Target, a RidA-family enamine deaminase from Actinomycetota: MSRESVDAPGCGHATPIPAASRIGPLLASSVVAPYDVGTREVPADAGEQVANVFRRAGLILAAADAGWADVLRITFFTTGPATRDAIDRVWTEHFPDPESRPARHTQLVTLPAGMEVQCEFLAVLPA

Starting binder, an 87-residue minibinder: NEEEEERERLRRAAEEIRERIEELQRRLRESESGNEELRVALAAKLVWLEKFLEDAEEAIESGNFRFARAAVRLLRRELDSIERQIR

Predicted complex (target, then binder):
């Protein structure tokens, strides 16, 4: 199996990294930033930033011919605890079945100015 | 031409998906199930799928058909899953 870079519309990076990388059934995203899609604009509202992170993750999944059911783990990076409630809300909206949710971890970190949240995810594609 | 034929096929798929979303939203509002938390969560998921459908529609209009086809497949898989959960 060879490694393939995955790119999605509006999800490019300024640095030389792809939106995600795949080897066989394993898909690993690069950083998923809270930009409005197709821009480098970060909305001021943390809830909108969380929504943007999920929207961009969905675009990356689609570009890899994957879906939300394929997501094994999402790691969130936040600047403070206030964003957690927004993450929880959007999380339960995307994964409403408590018997079928990805693993999750949230880490407090320093992020670029204006950003309150980022994530990265791992997915396992169907054979 | 082939490009316009593919765009039209994808437009029809997107419209069918929109109709499925609206029908499922109606069914959830009319459900008398005792699991209110699941009903609310599935309704919210359908709103998110509507937003993702908008991304698919943008890809269709811009000619990014590989991405649009993948998005349509993802949307259909998610809708099938929701239908199983409410019936």
């Amino acid at each position: 199996m060879s490694r393939e870079s995955v790119d999605a519309p509006g999800c490019g990076h300024a640095t030389p990294i792809p939106a995600a990388s795949r080897i066989g059934p394993l898909l690993a995203s690069s950083v998923v930033a809270p930009y409005d899609v197709g821009t480098r604009e970060v909305p001021a509202d943390a809830g909108e930033q969380v929504a943007n992170v999920f929207r961009r993750a969905g675009l990356i999944l689609a570009a890899a011919d994957a879906g939300w059911a394929d997501v094994l783990r999402i790691t969130f990076f936040t600047t403070g605890p206030a964003t957690r409630d927004a993450i929880d809300r959007v999380w339960t909206e995307h994964f409403p079945d408590p018997e079928s949710r990805p693993a999750r971890h949230t880490q407090l970190v320093t992020l670029p100015a204006g950003m309150e949240v980022q994530c990265e995810f791992l997915a396992v594609l169907p054979a | 031409n082939e490009e316009e034929e593919e765009r039209e096929r994808l437009r029809r798929a997107a419209e069918e998906i929109r109709e499925r979303i609206e029908e499922l939203q109606r069914r959830l509002r009319e459900s008398e199930s005792g699991n209110e938390e699941l009903r609310v969560a599935l309704a919210a998921k359908l709103v998110w799928l509507e937003k993702f459908l908008e991304d698919a529609e943008e890809a269709i209009e811009s000619g990014n058909f590989r991405f649009a086809r993948a998005a349509v497949r993802l949307l259909r898989r998610e809708l099938d899953s929701i239908e199983r959960q409410i019936r």

The site spans helices and loops of the target. It offers nonpolar side chains such as Pro9, Leu59, Ala62, Trp68 and Pro96, and charged ones such as Arg55, Asp65 and Glu93. All structures and binding effects here are computed, and only experiments could confirm them.

Each candidate carries substitutions in the incumbent, the best binder so far. Residues belong to the binder unless assigned to the target. The first incumbent is the starting design, which has no reliable docked position.

What does N64I/F67Y do, in a loop and helix 3?

Prediction: The pair diminishes binding. One substitution removes a polar amide and the other adds a hydroxyl, but neither design docks convincingly, so contacts cannot explain the difference.

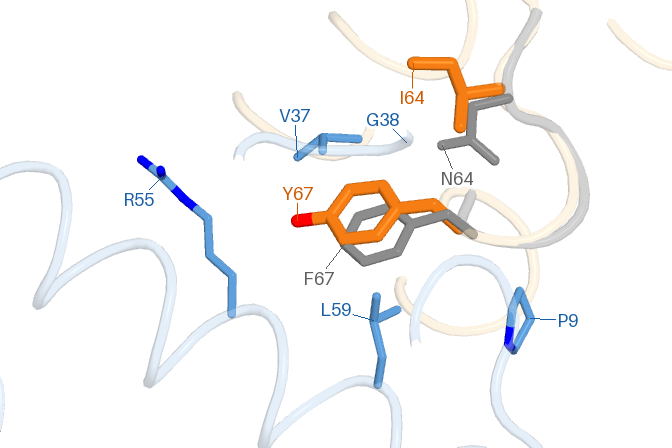
F67Y/N64I near target Pro9, Arg55 and Leu59, with the old binder overlaid on the new pose (old side chains gray, new ones orange, target residues blue). Each close-up shows one of several predicted models, with close polar atoms joined by dashes; the description keeps to bonds found in a majority of the models.

How does L74K/Q85M, both in helix 3, compare?

Prediction: Binding is diminished. Position 74 gains a charge and position 85 becomes nonpolar, but the placement remains uncertain and the cause unclear.

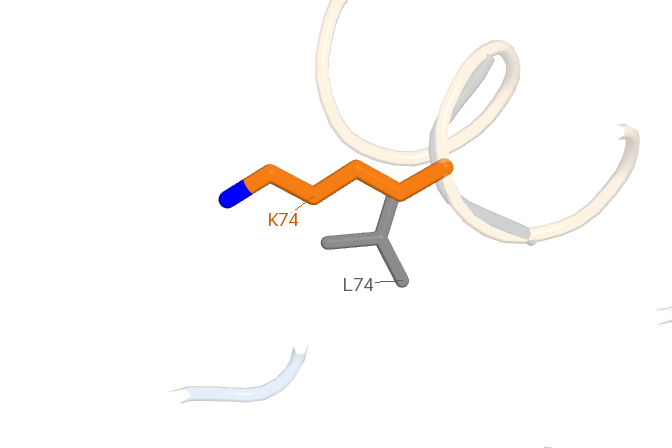
L74K, with the old binder overlaid on the new pose and no target residue near enough to draw.

What follows from V72I/L74M in the same helix?

Prediction: Binding gets a large boost, and this candidate becomes the incumbent. The binder now docks, with Met74 against target Leu61, Ala62, Gly67 and Trp68, while Ile72 makes no lasting contact. Flexible methionine may fit this patch better than branched leucine, though an indirect contribution from Ile72 is possible.

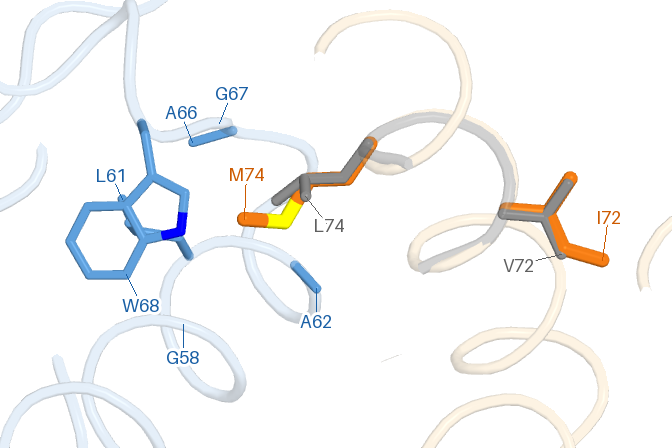
L74M/V72I with target Leu61, Ala62, Gly67 and Trp68.

What is the effect of K45F/D55N in helix 2?

Prediction: It sharply diminishes binding, and the docked position becomes unreliable. In the incumbent, Lys45 hydrogen-bonds to the backbone of target His94 and Asp55 forms a salt bridge with target Arg55. Phenylalanine cannot donate that bond and asparagine lacks the charge, so either loss could be responsible.

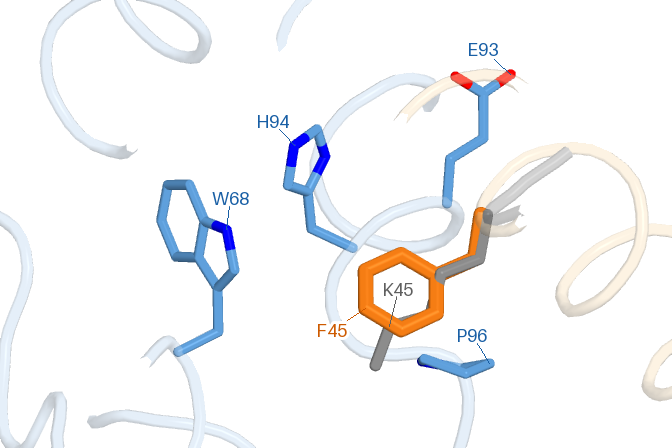
K45F overlaid on the earlier pose, near target His94 and Pro96.

How does A71M/M74F in helix 3 fare?

Prediction: The pair boosts binding and is carried forward. Ala71 only grazed target Ala62, whereas Met71 reaches target Leu59. Phe74 gives up target Leu61 but keeps Ala62, Gly67 and Trp68, where small residues plausibly leave room for a flat ring. Trp48 and Phe52 also gain packing on target Arg55, although Leu38 and Leu42 leave target Pro96.

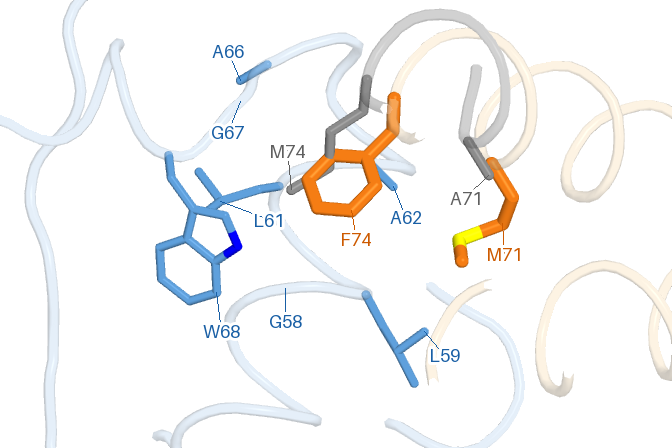
M74F/A71M with target Leu59, Ala62, Gly67 and Trp68.

What happens with F52T/M71I, in helices 2 and 3?

Prediction: Binding is essentially unchanged, and the incumbent stays. Phe52 covered target Arg55, Gly58 and Leu59; Thr52 only brushes Leu59, which Ile71 still contacts. New interactions with target Arg55, packing from Lys51 and a salt bridge from Glu54, may offset the missing ring.

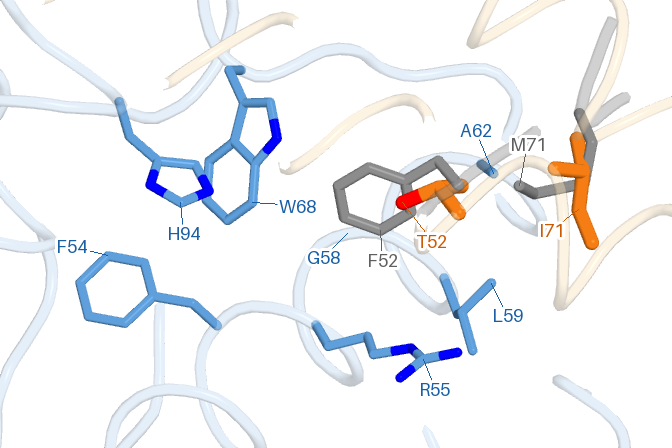
F52T/M71I with target Arg55, Gly58 and Leu59.

Where does F67Y/F74K in helix 3 lead?

Prediction: Binding is greatly diminished, with no dependable docking. Phe67 lay among target Ala8, Pro9, Leu59 and Ala63, and Phe74 on the patch around target Gly67. Burying a hydroxyl or a charge on these largely nonpolar surfaces is probably costly.

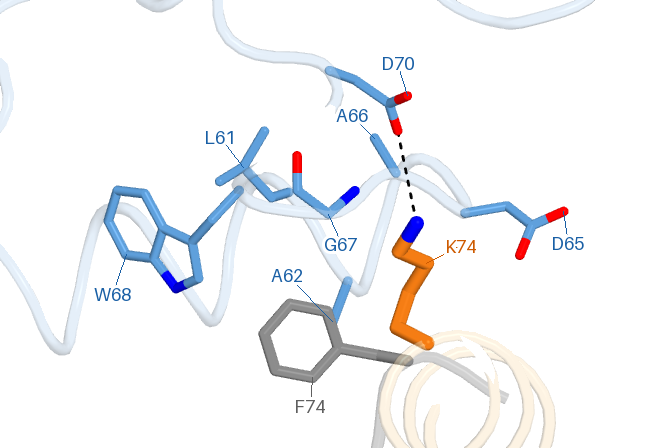
F74K near target Ala62, Gly67 and Trp68.

What about D55M/E78N, in helices 2 and 3?

Prediction: This candidate diminishes binding substantially and docks differently. Met55 touches target Val37 and Arg55 but cannot form the salt bridge. Glu78 packed against target Trp68 and hydrogen-bonded to its backbone, while the shorter Asn78 merely skims target Ala62. Both polar links may help position the helices.

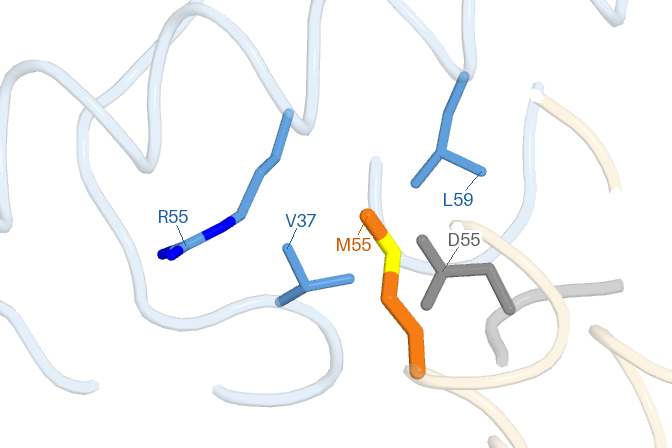
D55M with target Val37, Arg55 and Leu59.

How does F67I/R73S in helix 3 affect binding?

Prediction: It diminishes binding markedly. Ile67 retains target Pro9 and Ala63 but loses Ala8 and Leu59, suggesting that it cannot span the surface the ring covered. Ser73 also gives up Arg73's salt bridge with target Asp65.

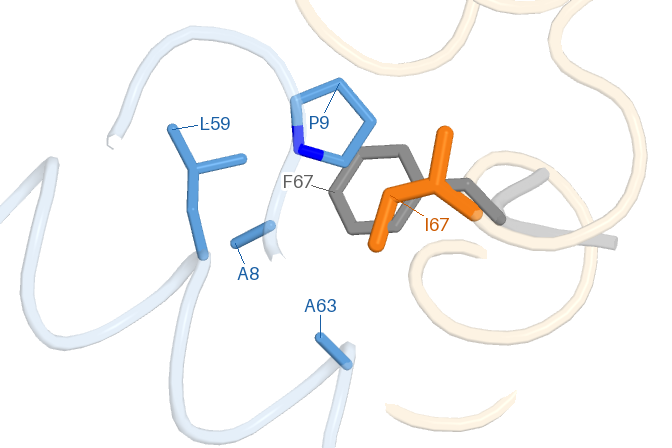
F67I with target Ala8, Pro9, Leu59 and Ala63.

What comes of F52N/F67V, in helices 2 and 3?

Prediction: Binding is strongly diminished, and the binder has no clear placement. Both rings that met target Leu59 give way to smaller side chains. Since threonine was tolerated at 52 in another pairing, Val67 is the likelier cause.

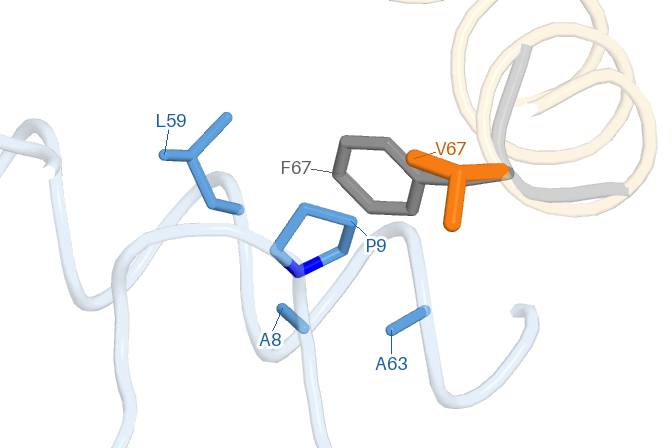
F67V overlaid on the earlier pose, near target Ala8, Pro9, Leu59 and Ala63.

How does L38F/R73G, in helices 2 and 3, perform?

Prediction: Binding stays about level, so neither substitution is kept. Leu38 hardly reached target Pro96, whereas Phe38 rests on both Pro96 and Asp97. Gly73 loses the salt bridge to target Asp65. Either that bridge matters little or the new packing compensates, which points toward position 67 as the main problem in F67I/R73S.

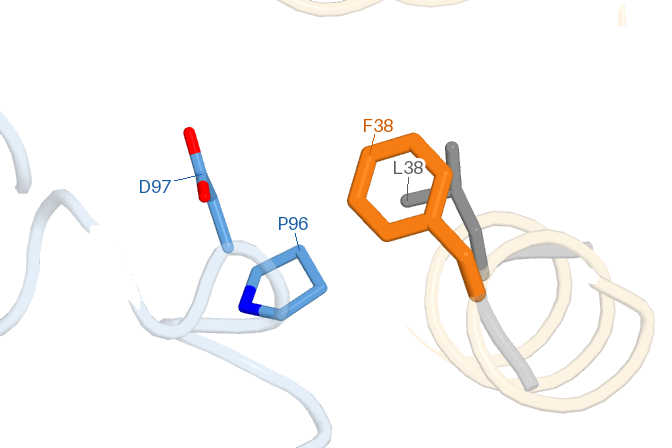
L38F with target Pro96 and Asp97.

What does F67M/E78V do in helix 3?

Prediction: The pair diminishes binding severely, leaving the docking uncertain. Methionine is nonpolar but lacks Phe67's broad, rigid face, and valine cannot replace Glu78's hydrogen bond to the backbone of target Trp68. The two effects cannot be separated.

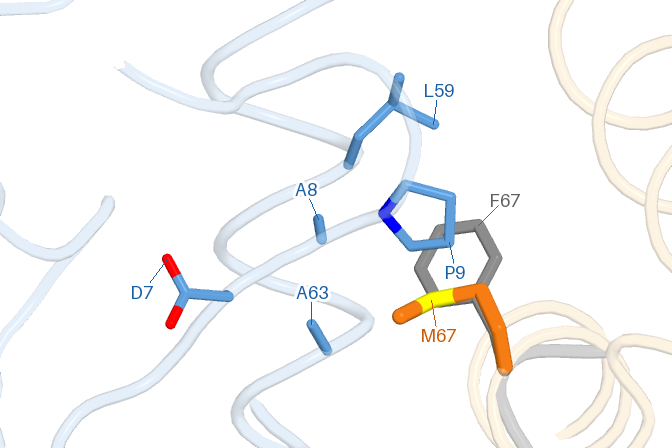
F67M overlaid on the earlier pose, near target Pro9, Leu59 and Ala63.

What results from F52L/N64R, in helix 2 and a loop?

Prediction: Binding is diminished. Leu52 keeps target Leu59 but loses Arg55 and Gly58, while Arg64 leans on target Pro9, which Asn64 scarcely met. The hydrogen bonds from Lys45 and Arg77 to the backbone of target His94 and Asp65 also disappear. Given the Thr52 result, ring loss alone may not explain the decline.

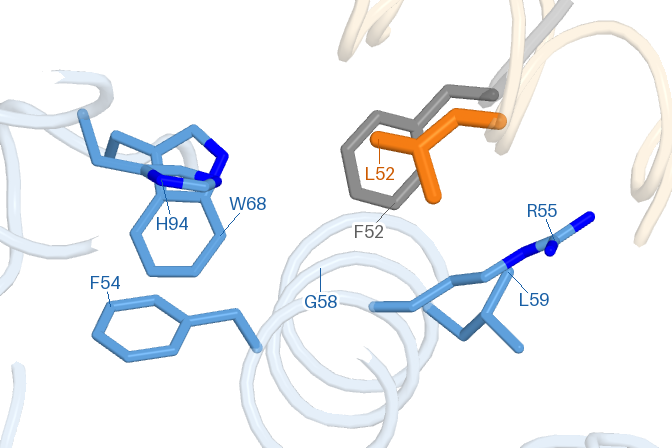
F52L with target Arg55, Gly58 and Leu59.

How does W48S/F52L in helix 2 turn out?

Prediction: It diminishes binding by a wide margin. Trp48 packed against target Ala51, Phe54, Arg55, Val90 and His94 and hydrogen-bonded to target Glu93; Ser48 just grazes His94. Leu52 again reaches only target Leu59. F52L cost less when paired with N64R, so the missing indole probably accounts for the larger drop.

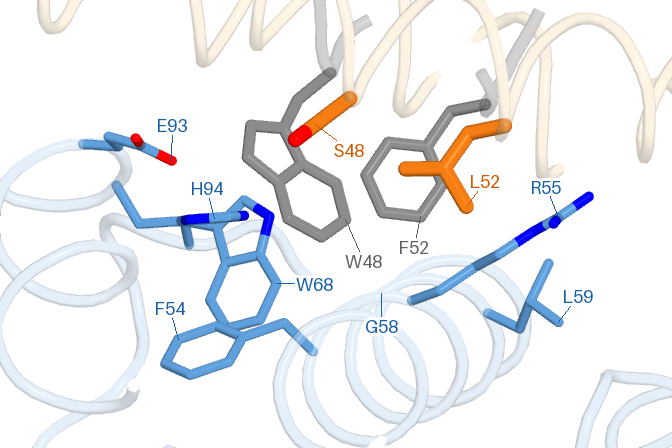
W48S/F52L with target Phe54, Arg55, Leu59, Glu93 and His94.

What is the outcome of A41Y/R77Y, in helices 2 and 3?

Prediction: Binding is heavily diminished. Tyr41 adds target Thr92 to Ala41's contact with Pro96. Arg77 packed on target Ala66 and hydrogen-bonded to the backbone of Asp65, whereas Tyr77 lies on target Gly67 and Ala69. Losing a positive charge near target Asp65 and Asp70 may hurt, or the rings may fit poorly.

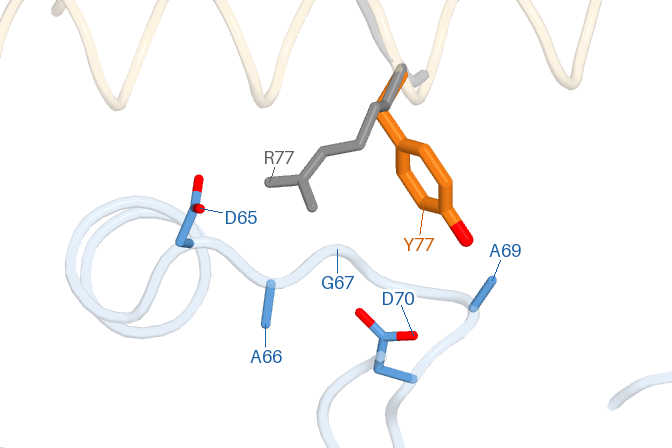
R77Y with target Asp65, Ala66, Gly67, Ala69 and Asp70.

How does D55M/F67L, in helices 2 and 3, compare?

Prediction: These substitutions greatly diminish binding. Met55 contacts target Val37 and Leu59 with no salt bridge, and Leu67 retains only target Pro9. Trp48 and Phe52 also lose their packing on target Arg55. Nonpolar character alone seems insufficient when charge pairing and shape are lost.

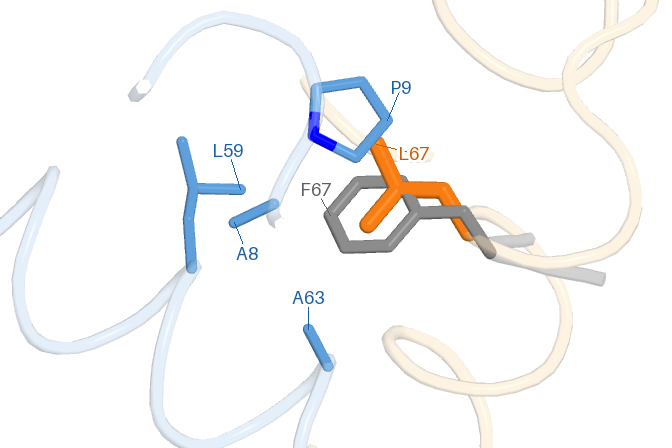
F67L with target Ala8, Pro9, Leu59 and Ala63.

What happens with A41L/Q85L, in helices 2 and 3?

Prediction: The pair boosts binding, giving a new incumbent. Leu41 extends beyond target Pro96 to Thr92 and Glu93, and Leu85 packs on target Asp97, where Gln85 only brushed Pro96. Leu38, Leu42 and Lys45 also gain packing on target Pro96. A fuller nonpolar cluster around this proline plausibly explains the gain, though neither leucine is tested alone.

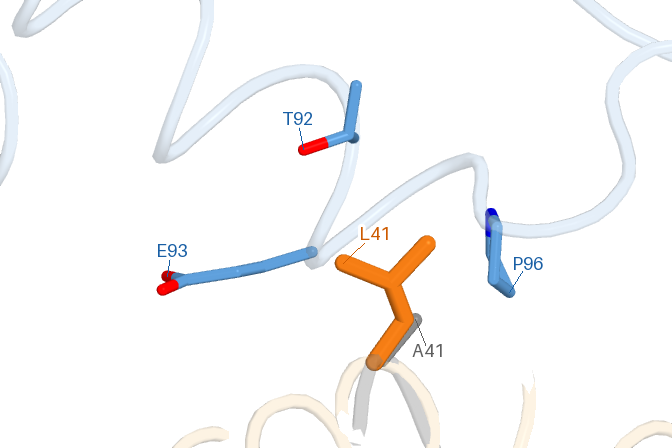
A41L with target Thr92, Glu93 and Pro96.

What follows from D55E/F74L, in helices 2 and 3?

Prediction: Binding is diminished. Glu55 preserves the salt bridge with target Arg55 and the contact with Leu59, but Leu74 loses target Trp68 while keeping Ala62 and Gly67. Phe52 and Phe67 also slip from target Leu59 and Ala8, respectively. Reduced coverage at 74 is a likely cause, though the longer acid may shift the fit too.

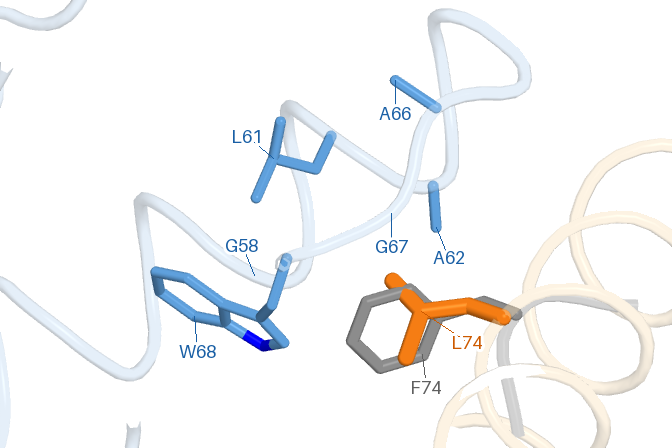
F74L with target Ala62, Gly67 and Trp68.

The best design overall carries A41L/A71M/V72I/M74F/Q85L in the sense of its latest substitutions, with position 74 having passed from leucine through methionine to phenylalanine. It has a confidently modelled interface and is predicted to bind far better than the start.

Final binder: NEEEEERERLRRAAEEIRERIEELQRRLRESESGNEELRVLLAAKLVWLEKFLEDAEEAIESGNFRFARAMIRFLRRELDSIERLIR

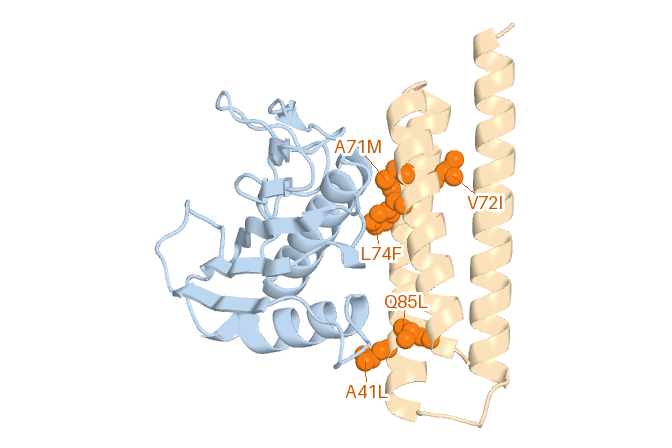
The final complex, with the target pale blue, the binder pale orange and side chains that differ from the start as orange spheres.

The predictions favor a binder that presents three aromatic side chains to this target: Trp48 among target Phe54, Arg55, Val90 and His94; Phe67 across target Ala8, Pro9, Leu59 and Ala63; and Phe74 over target Ala62, Gly67 and Trp68. Medium-sized nonpolar residues complete the packing, with Met71 on target Leu59 and leucines at 41 and 85 around target Pro96 and Asp97.

The favored polar contacts are an acid at 55 for target Arg55, Lys45 and Glu78 for the backbone of target His94 and Trp68, and Arg77, which pairs with target Asp70 in the final model. Positions 38, 52 and 73 appear more forgiving. Although every substitution is tested in a pair, the pattern argues against shrinking Trp48, replacing Phe67, putting lysine or leucine at 74, or trading those polar contacts for uncharged side chains.